# Minibinder design against a Rhodosorus marinus phosphoribosyltransferase domain-containing protein

Target sequence: MGKAVMSGIESCFVGCGVWHGKERGGLSVRRRRVVAVRSELGERTGKKASFGEGRRTEKVSGEDADEREDCGWDKVEELVDVLVEKLSGKKIDVVLGITRGGMVPAVLMCEKMKLRNLMSATVMFYTDSGSRFYGLTHPSFLHFPEDQLIEGRNVLIVDDVWDTGRTARSVRERVIRAGGEPSVAVLHFKPYRNQFEDGPDFFAETTDSWIMYAWEPSPDGSPDESS

Starting binder: SYYEEKMEAIREFGEGYDRAVEELEQQFVEALMEFLEARRRYRGDSEKIRAAEEEFLRKLKRIDEGLARLEQAARELLAQ

Backbone model:
């Protein structure tokens, strides 16, 4: 019985109250503020030098040709095993999955590593045409654990892919603000699309292909989930 | 004032939108946990695992359709 998974998920829902406003009769009105923040734009120079440990599968047939790569459940478990091996001996107090896709490897890692404290974070970026950031993205957390659940702890942030890096870095910064010690682990790292000097602390493999994960089917045969 | 009324309408839509997205994400996590438990329970039985995966993917399709409708509604509101 996946008790640790259930416990962590329920903890995340309790922690969501800050963003949820609760339907308990007391109205909690949340307003989105338009904030001009340019730090997320970083340089787009193609620098790919700063990132952590991972299997450097430089080129897999098809990835260099912009082909779609299917990542089924057996492959996902293999990649999770790579991450678990890389994390052996690391102190992890909390696993924080980035919804939705990050929850898959997060749950599997908790099961394989016997970690009982699983939480989730939901991040959205607002790029609407005039009320936010001159068209820039601004992260907003629809769900994030209460700071007291993060403070002073080693937090492993888990996502399925580090593409531009914006989501994972935003979650990392949020964990730091809560007083936690973050590390980032992903199944796939795309170094050629990374928009920052750094990258994930751990990755199972690199790719430049469009990845179709087992939880992201495309019935129309598109090359990716959004063409 | 005009500015305040516009910001209030955007805020109200945004709160409803955020709640709906959170509910759909909750459904995703629940469906995922059900599938992973079934996959573990039926280890070695490829037919039962395939059936559980099909159920999971059906739930995901409905969730994705819900998200797509929400995104379209948001685009239409903000384009006005």
């Amino acid at each position: 019985m996946g008790k640790a998974v259930m416990s962590g998920i329920e903890s995340c829902f309790v922690g969501c109250g800050v963003w949820h406003g609760k339907e308990r009769g007391g109205l909690s009105v949340r307003r989105r503020r338009v904030v001009a923040v340019r730090s997320e734009l970083g340089e787009r120079t193609g620098k790919k030098a700063s990132f952590g440990e991972g299997r450097r599968t430089e080129k897999v047939s098809g990835e260099d040709a912009d082909e779609r790569e299917d990542c089924g459940w057996d492959k996902v478990e293999e990649l999770v095993d790579v991450l678990v091996e890389k994390l052996s001996g690391k102190k992890i107090d909390v696993v924080l999955g980035i919804t939705r896709g990050g929850m898959v490897p997060a749950v599997l890692m908790c099961e394989k590593m016997k970690l009982r404290n699983l939480m989730s974070a939901t991040v959205m970026f607002y790029t609407d045409s005039g009320s936010r950031f001159y068209g820039l993205t601004h992260p907003s957390f629809l769900h994030f654990p209460e700071d007291q659940l993060i403070e002073g702890r080693n937090v492993l942030i888990v996502d399925d892919v580090w593409d531009t890096g914006r989501t994972a870095r935003s979650v990392r910064e949020r964990v730091i603000r809560a007083g936690g010690e973050p590390s980032v682990a992903v199944l796939h790292f795309k170094p050629y699309r990374n928009q920052f000097e750094d990258g994930p602390d751990f990755f199972a493999e690199t790719t430049d292909s469009w990845i179709m994960y087992a939880w992201e089917p495309s019935p129309d045969g598109s090359p990716d989930e959004s063409s | 004032s005009y500015y305040e009324e516009k910001m209030e309408a955007i805020r109200e839509f945004g709160e409803g939108y955020d709640r709906a997205v959170e509910e759909l994400e909750q459904q995703f996590v629940e469906a995922l946990m059900e599938f992973l438990e079934a996959r573990r329970r039926y280890r070695g039985d490829s037919e039962k695992i395939r059936a559980a995966e099909e159920e999971f993917l059906r739930k995901l399709k409905r969730i994705d359709e819900g998200l797509a409708r929400l995104e379209q509604a948001a685009r239409e509101l903000l384009a006005q």

All structures and binding effects described here were predicted by computation, not measured.

## Gly14→Asn

The complex bearing Gly14→Asn was predicted to be about as tight as the starting one. Neither residue at this first-helix position held a steady target contact, and the starting binder remained the parent sequence.

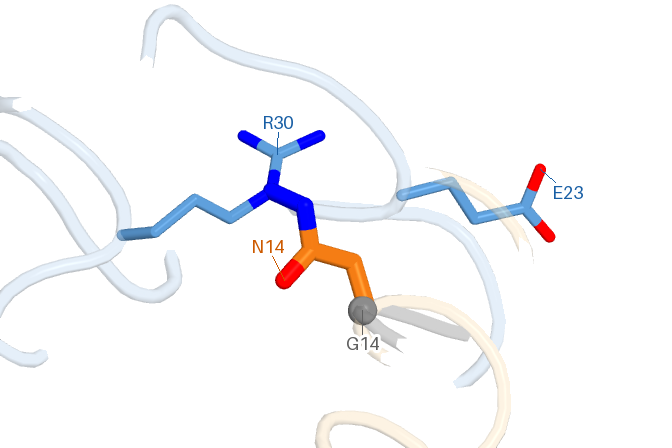
Gly14→Asn, with the old binder (side chain gray) overlaid on the new pose (side chain orange), and target Glu23 and Arg30 in blue. Only one of the repeated predictions is pictured each time, with dashes for its possible hydrogen bonds; the discussion ignores those that don't recur across predictions.

## Arg39→Trp and Leu67→Asp

Together, Arg39→Trp and Leu67→Asp were modelled as binding-neutral and were not kept. Binder position 39 traded salt bridges with target Asp74 and Glu77 for packing against Trp73 and Glu77. On the second helix, Asp67 turned a glancing contact with target Arg100 into a salt bridge, possibly compensating.

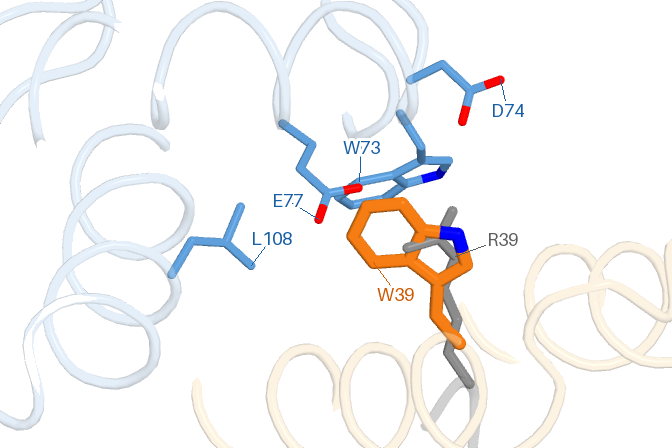
Arg39→Trp beside target Trp73, Asp74, Glu77 and Leu108.

## Glu22→Met and Phe28→Tyr

The predicted consequence of Glu22→Met and Phe28→Tyr was preserved binding. On the first helix, Met22 rested against target His143, which glutamate had only grazed, while Tyr28 retained target Arg100 and added Met103. Neither mutation was kept.

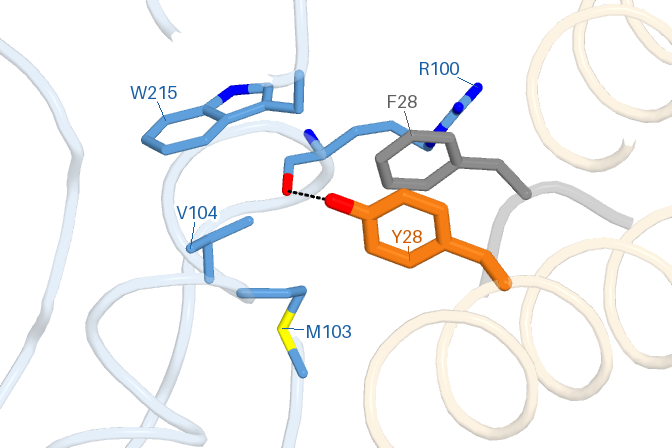
Phe28→Tyr among target Arg100, Met103, Val104 and Trp215.

## Phe56→Leu and Leu57→Ala

In this binder, Phe56→Leu and Leu57→Ala did not appreciably alter computed binding and were dropped. Second-helix Leu56 kept target Trp73 but lost Trp215, and Ala57 gave up faint contacts with target Ala214 and Trp215. The binder adopted a different pose, complicating interpretation.

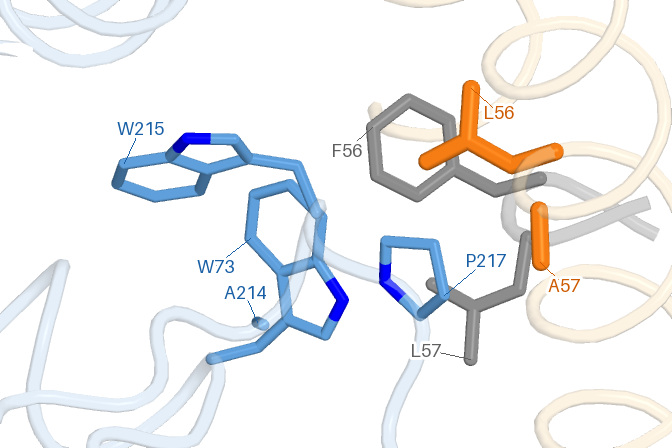
Phe56→Leu and Leu57→Ala with target Trp73, Ala214, Trp215 and Pro217.

## Arg40→Asn

The Arg40→Asn variant was expected to bind about as strongly as the parent sequence, which stayed. Its salt bridge to target Glu111 disappeared, perhaps offset as binder Tyr17, Glu25 and Leu67 engaged target Leu142, Ser120 and Arg100, respectively.

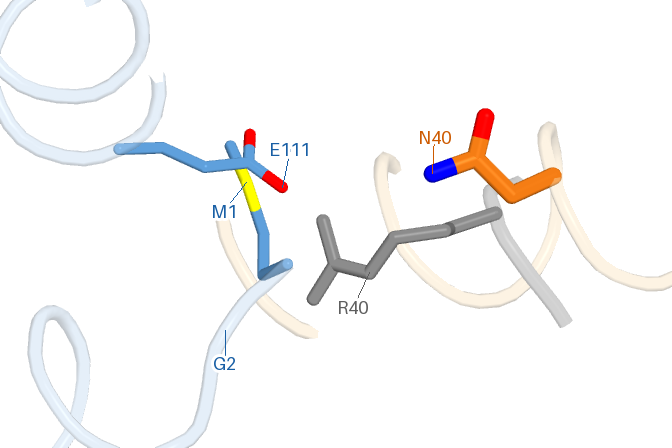
Arg40→Asn with target Met1, Gly2 and Glu111.

## Phe28→Asn

With Phe28→Asn, the modelled complex was about as tight as before. Losing the ring reduced packing against target Arg100 to a light touch, while binder Tyr17 and Glu25 settled against target Leu142 and Thr99, possibly making up the difference. The mutation was set aside.

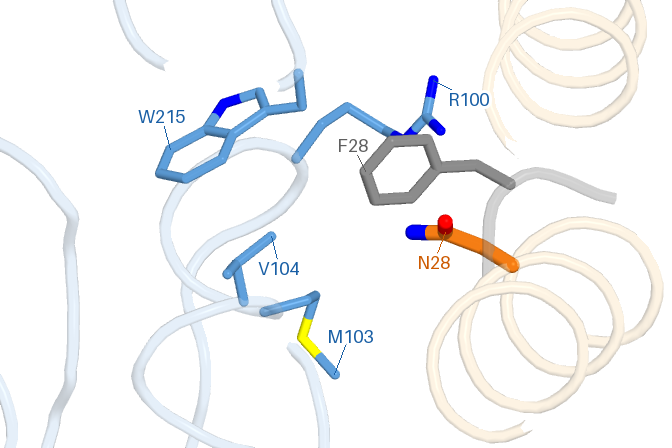
Phe28→Asn among target Arg100, Met103, Val104 and Trp215.

## Ala74→Gln and Leu78→Val

Ala74→Gln with Leu78→Val was a predicted gain for binding. Near the second helix's end, the longer Gln74 just reached target Tyr126, whereas Ala74 and both residues at 78 lacked steady contacts. In the shifted pose, binder Tyr17 met target Leu142 and binder Glu25 met target Thr99. Neither mutation could be credited alone, and both entered the parent sequence.

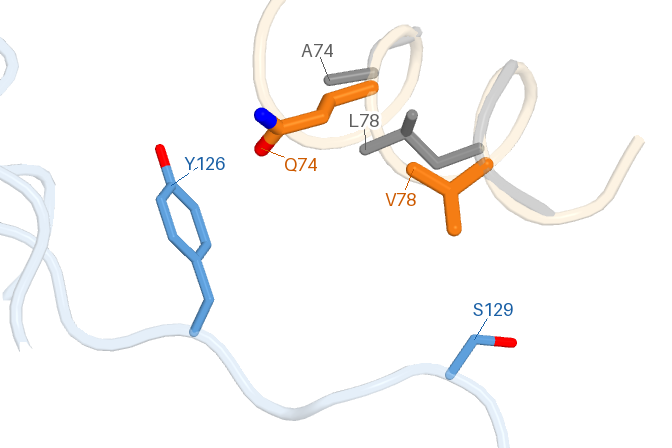
Ala74→Gln and Leu78→Val with target Tyr126 and Ser129, the old binder overlaid on the new pose.

## Arg39→Asn and Glu71→Asp

The computed consequence of Arg39→Asn and Glu71→Asp was greatly weakened binding, and both were rejected. Binder Arg39 had lain against target Trp73 and paired with Asp74 and Glu77; binder Glu71 had only brushed target Met124. Lost charge pairing was a plausible cause, but the variant could not be placed reliably.

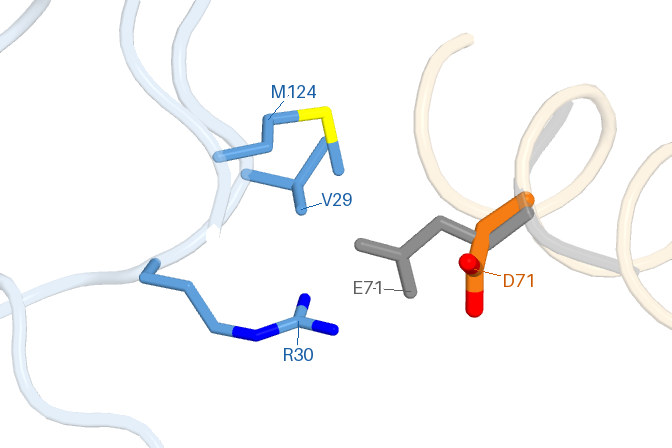
Glu71→Asp overlaid on the earlier pose, with target Val29, Arg30 and Met124.

## Arg39→Asn and Leu60→Tyr

In this binder, Arg39→Asn with Leu60→Tyr reduced predicted binding and was discarded. Second-helix Tyr60 lay against target Trp215 as leucine had. Short, neutral Asn39 held none of arginine's contacts, making it the likelier cause.

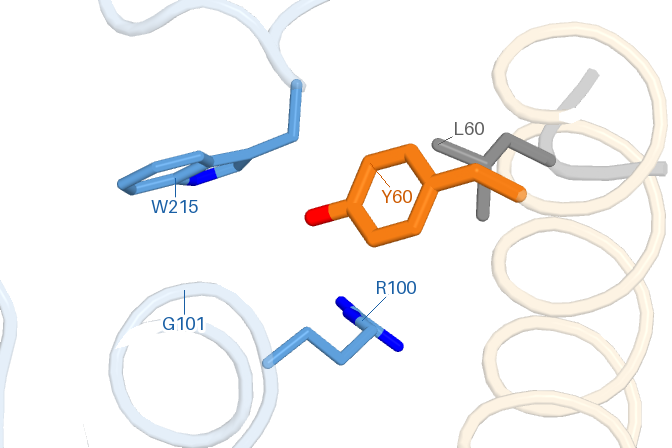
Leu60→Tyr beside target Arg100, Gly101 and Trp215.

## Arg39→Val and Glu53→Lys

The variant with Arg39→Val and Glu53→Lys was predicted to bind far less strongly than the parent sequence, which stayed. No trustworthy pose emerged. Valine could not replace arginine's salt bridges, and lysine could not accept the hydrogen bond that binder Glu53 had made with target Trp73, so either might have contributed.

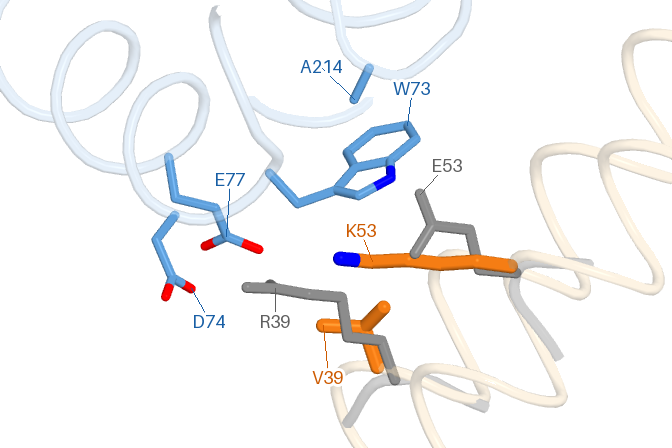
Glu53→Lys and Arg39→Val overlaid on the earlier pose, with target Trp73, Asp74, Glu77 and Ala214.

## Arg40→Lys and Leu60→Tyr

The complex bearing Arg40→Lys and Leu60→Tyr was computed to be about as tight as before, and neither was kept. Lys40 preserved the salt bridge to target Glu111, and Tyr60 the packing against target Trp215. This tolerance further implicated Arg39→Asn in its earlier pairing with Leu60→Tyr.

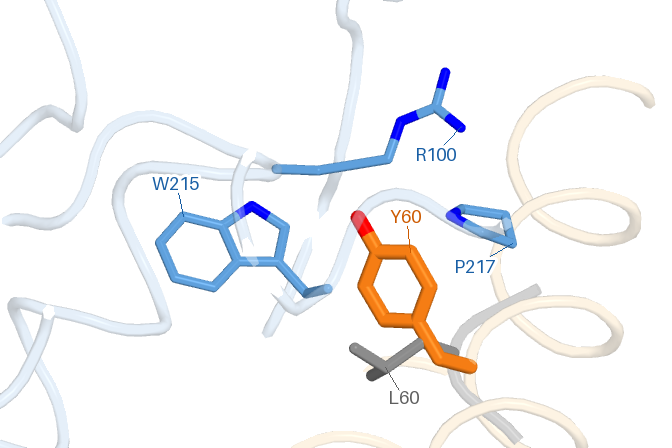
Leu60→Tyr with target Arg100, Trp215 and Pro217, the old binder overlaid on the new pose.

## Asp18→Ser and Val78→Leu

Asp18→Ser with the reversion Val78→Leu was a modelled gain for binding, and both were carried forward. Where Asp18 had skimmed target Leu142, the smaller Ser18 hydrogen-bonded to that residue's backbone and, through its own backbone, to target His143. Binder Glu22, Val29 and Met33 also gained contacts. Position 78 still had no steady partner, suggesting, without proving, that serine mattered more.

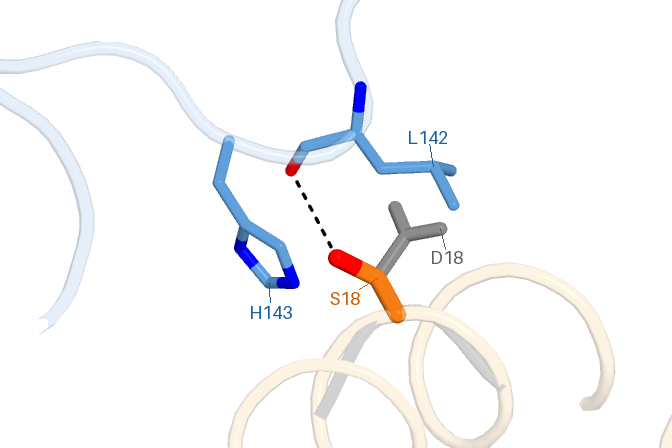
Asp18→Ser with target Leu142 and His143, the old binder overlaid on the new pose.

## Glu22→Asn and Glu30→Gln

The expected consequence of Glu22→Asn and Glu30→Gln was weakened binding, so neither was kept. Asn22 lost glutamate's packing and backbone hydrogen bond with target His143, and Gln30 lost faint contacts with the target's N-terminus. Binder Ser18, Val21 and Glu25 also shed contacts. Since methionine had been tolerated at 22, reach may have mattered more than charge.

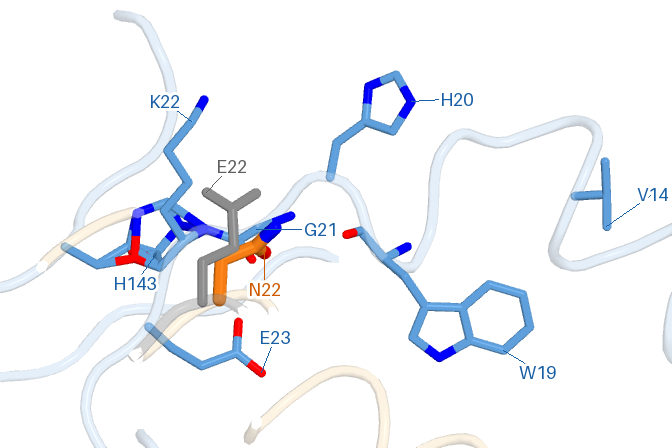
Glu22→Asn with target residues including Trp19, His20 and His143.

## Tyr17→Ile

In this binder, Tyr17→Ile boosted predicted binding and joined the parent sequence. Local contacts did not explain this: tyrosine had hydrogen-bonded to target Arg132 and leaned on Leu142, whereas isoleucine had no steady partner. The shifted pose may have helped, bringing binder Val21 against target Thr122 and His143 and binder Asp64 against target Arg100, although binder Ser18, Glu22 and Val29 lost contacts.

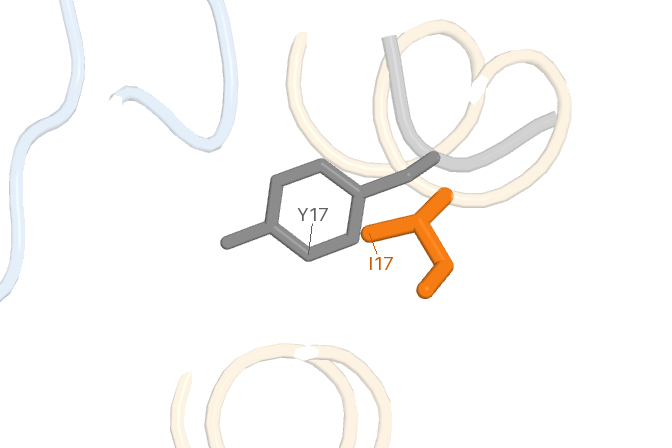
Tyr17→Ile, the old binder overlaid on the new pose, with no target residue close enough to draw.

## Leu60→Met and Leu70→Glu

The variant with Leu60→Met and Leu70→Glu was modelled to bind about as strongly as the parent sequence, which stayed. On the second helix, hydrophobic Met60 maintained packing against target Trp215, while position 70 only grazed target Leu142 either way.

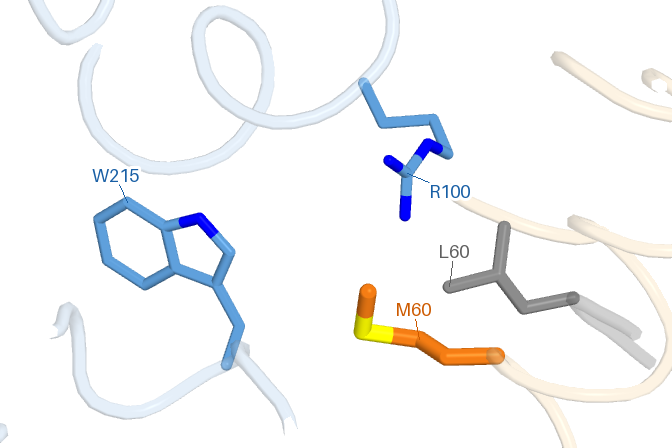
Leu60→Met beside target Arg100 and Trp215.

## Arg19→Glu and Leu36→Gly

The complex bearing Arg19→Glu and Leu36→Gly was predicted to be looser, and both were dropped. Binder position 19 had no steady contact either way. Glycine removed leucine's packing against target Trp73 and Leu108 and may have destabilized the first helix, apparently outweighing a new hydrogen bond from binder Ser18 to target His143.

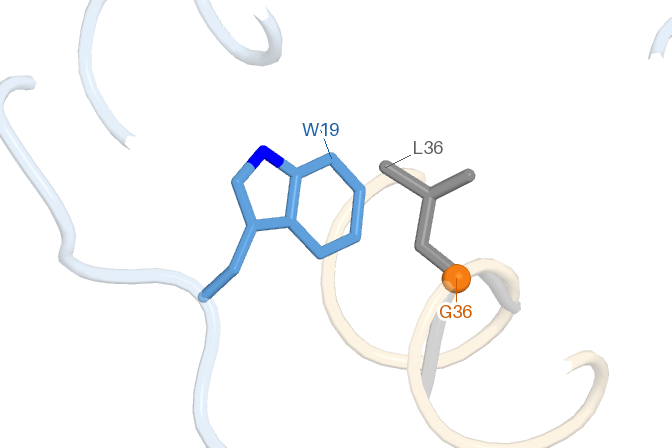
Leu36→Gly with target Trp19, the old binder overlaid on the new pose.

## Val21→Ile

Val21→Ile was a computed loss for binding and was rejected. Valine had nestled against target Thr122, Leu142 and His143; isoleucine retained only Leu142. Binder Glu71 and Gln74 also lost contacts with target Met124 and Ser140, respectively, suggesting that the extra bulk displaced the binder.

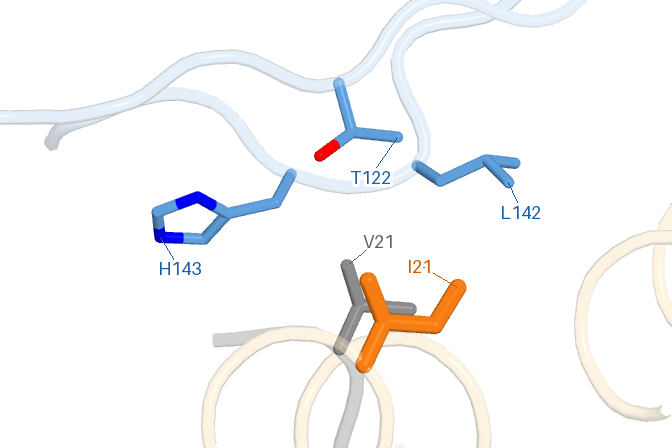
Val21→Ile beside target Thr122, Leu142 and His143.

## Val21→Leu and Met33→Ser

The predicted consequence of Val21→Leu and Met33→Ser was much weaker binding, and neither was kept. Leu21 retained valine's partners, but binder Gln74 again lost its hydrogen bond to target Ser140. Small, polar Ser33 gave up methionine's packing against target Ile9 and merely brushed Val107. Either mutation, or both, could have been responsible.

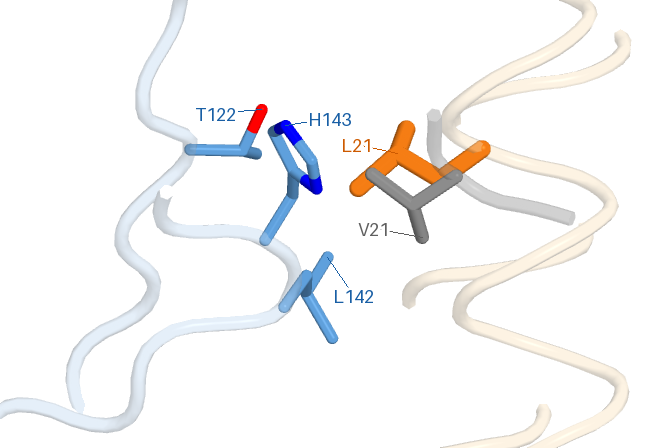
Val21→Leu beside target Thr122, Leu142 and His143.

## Final design: Tyr17→Ile, Asp18→Ser and Ala74→Gln

Best sequence: SYYEEKMEAIREFGEGISRAVEELEQQFVEALMEFLEARRRYRGDSEKIRAAEEEFLRKLKRIDEGLARLEQAQRELLAQ

This design was predicted to bind far better than the starting binder, with a confidently modelled interface.

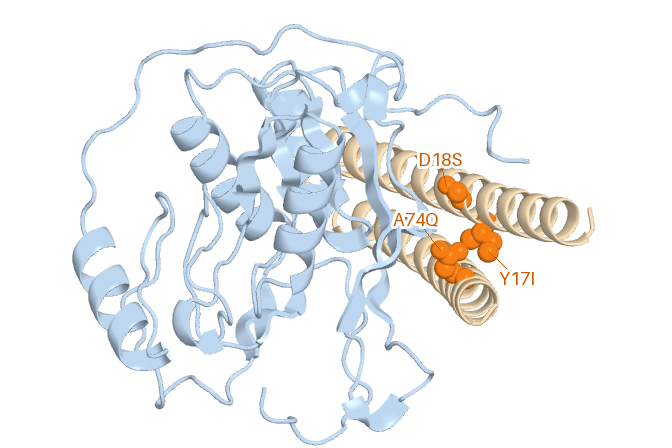
The final complex, with the target pale blue, the binder pale orange and side chains that differ from the start as orange spheres.

## What the predictions favored

Against the target's strands, the predictions favored a small hydrogen-bonding residue at binder position 18, valine rather than anything larger at 21, and a long side chain at 22 reaching target His143. Isoleucine was preferred to tyrosine at 17, apparently indirectly. Binder Glu25 hydrogen-bonded to target Ser120, Thr122 and His143, and binder Gln74 to target Ser140, while binder Glu71, Arg75 and Leu78 lined target Met124 through Tyr126.

Against the target's helices, they favored binder Arg39 facing acidic target Asp74 and Glu77, and hydrophobic binder residues at 32, 35, 36 and 56 around target Trp73, which also hydrogen-bonded to binder Glu53. Binder Met33 covered target Ile9, and binder Asp64 paired with target Arg100. Binder positions 28 and 40 were permissive, and 60 accepted leucine, methionine or tyrosine against target Trp215.

The predictions disfavored extra bulk at binder position 21, short neutral residues at 39, and shortening 22, 33 or 36. Apart from Val21→Ile, those warnings rested on paired mutations and remained inferences.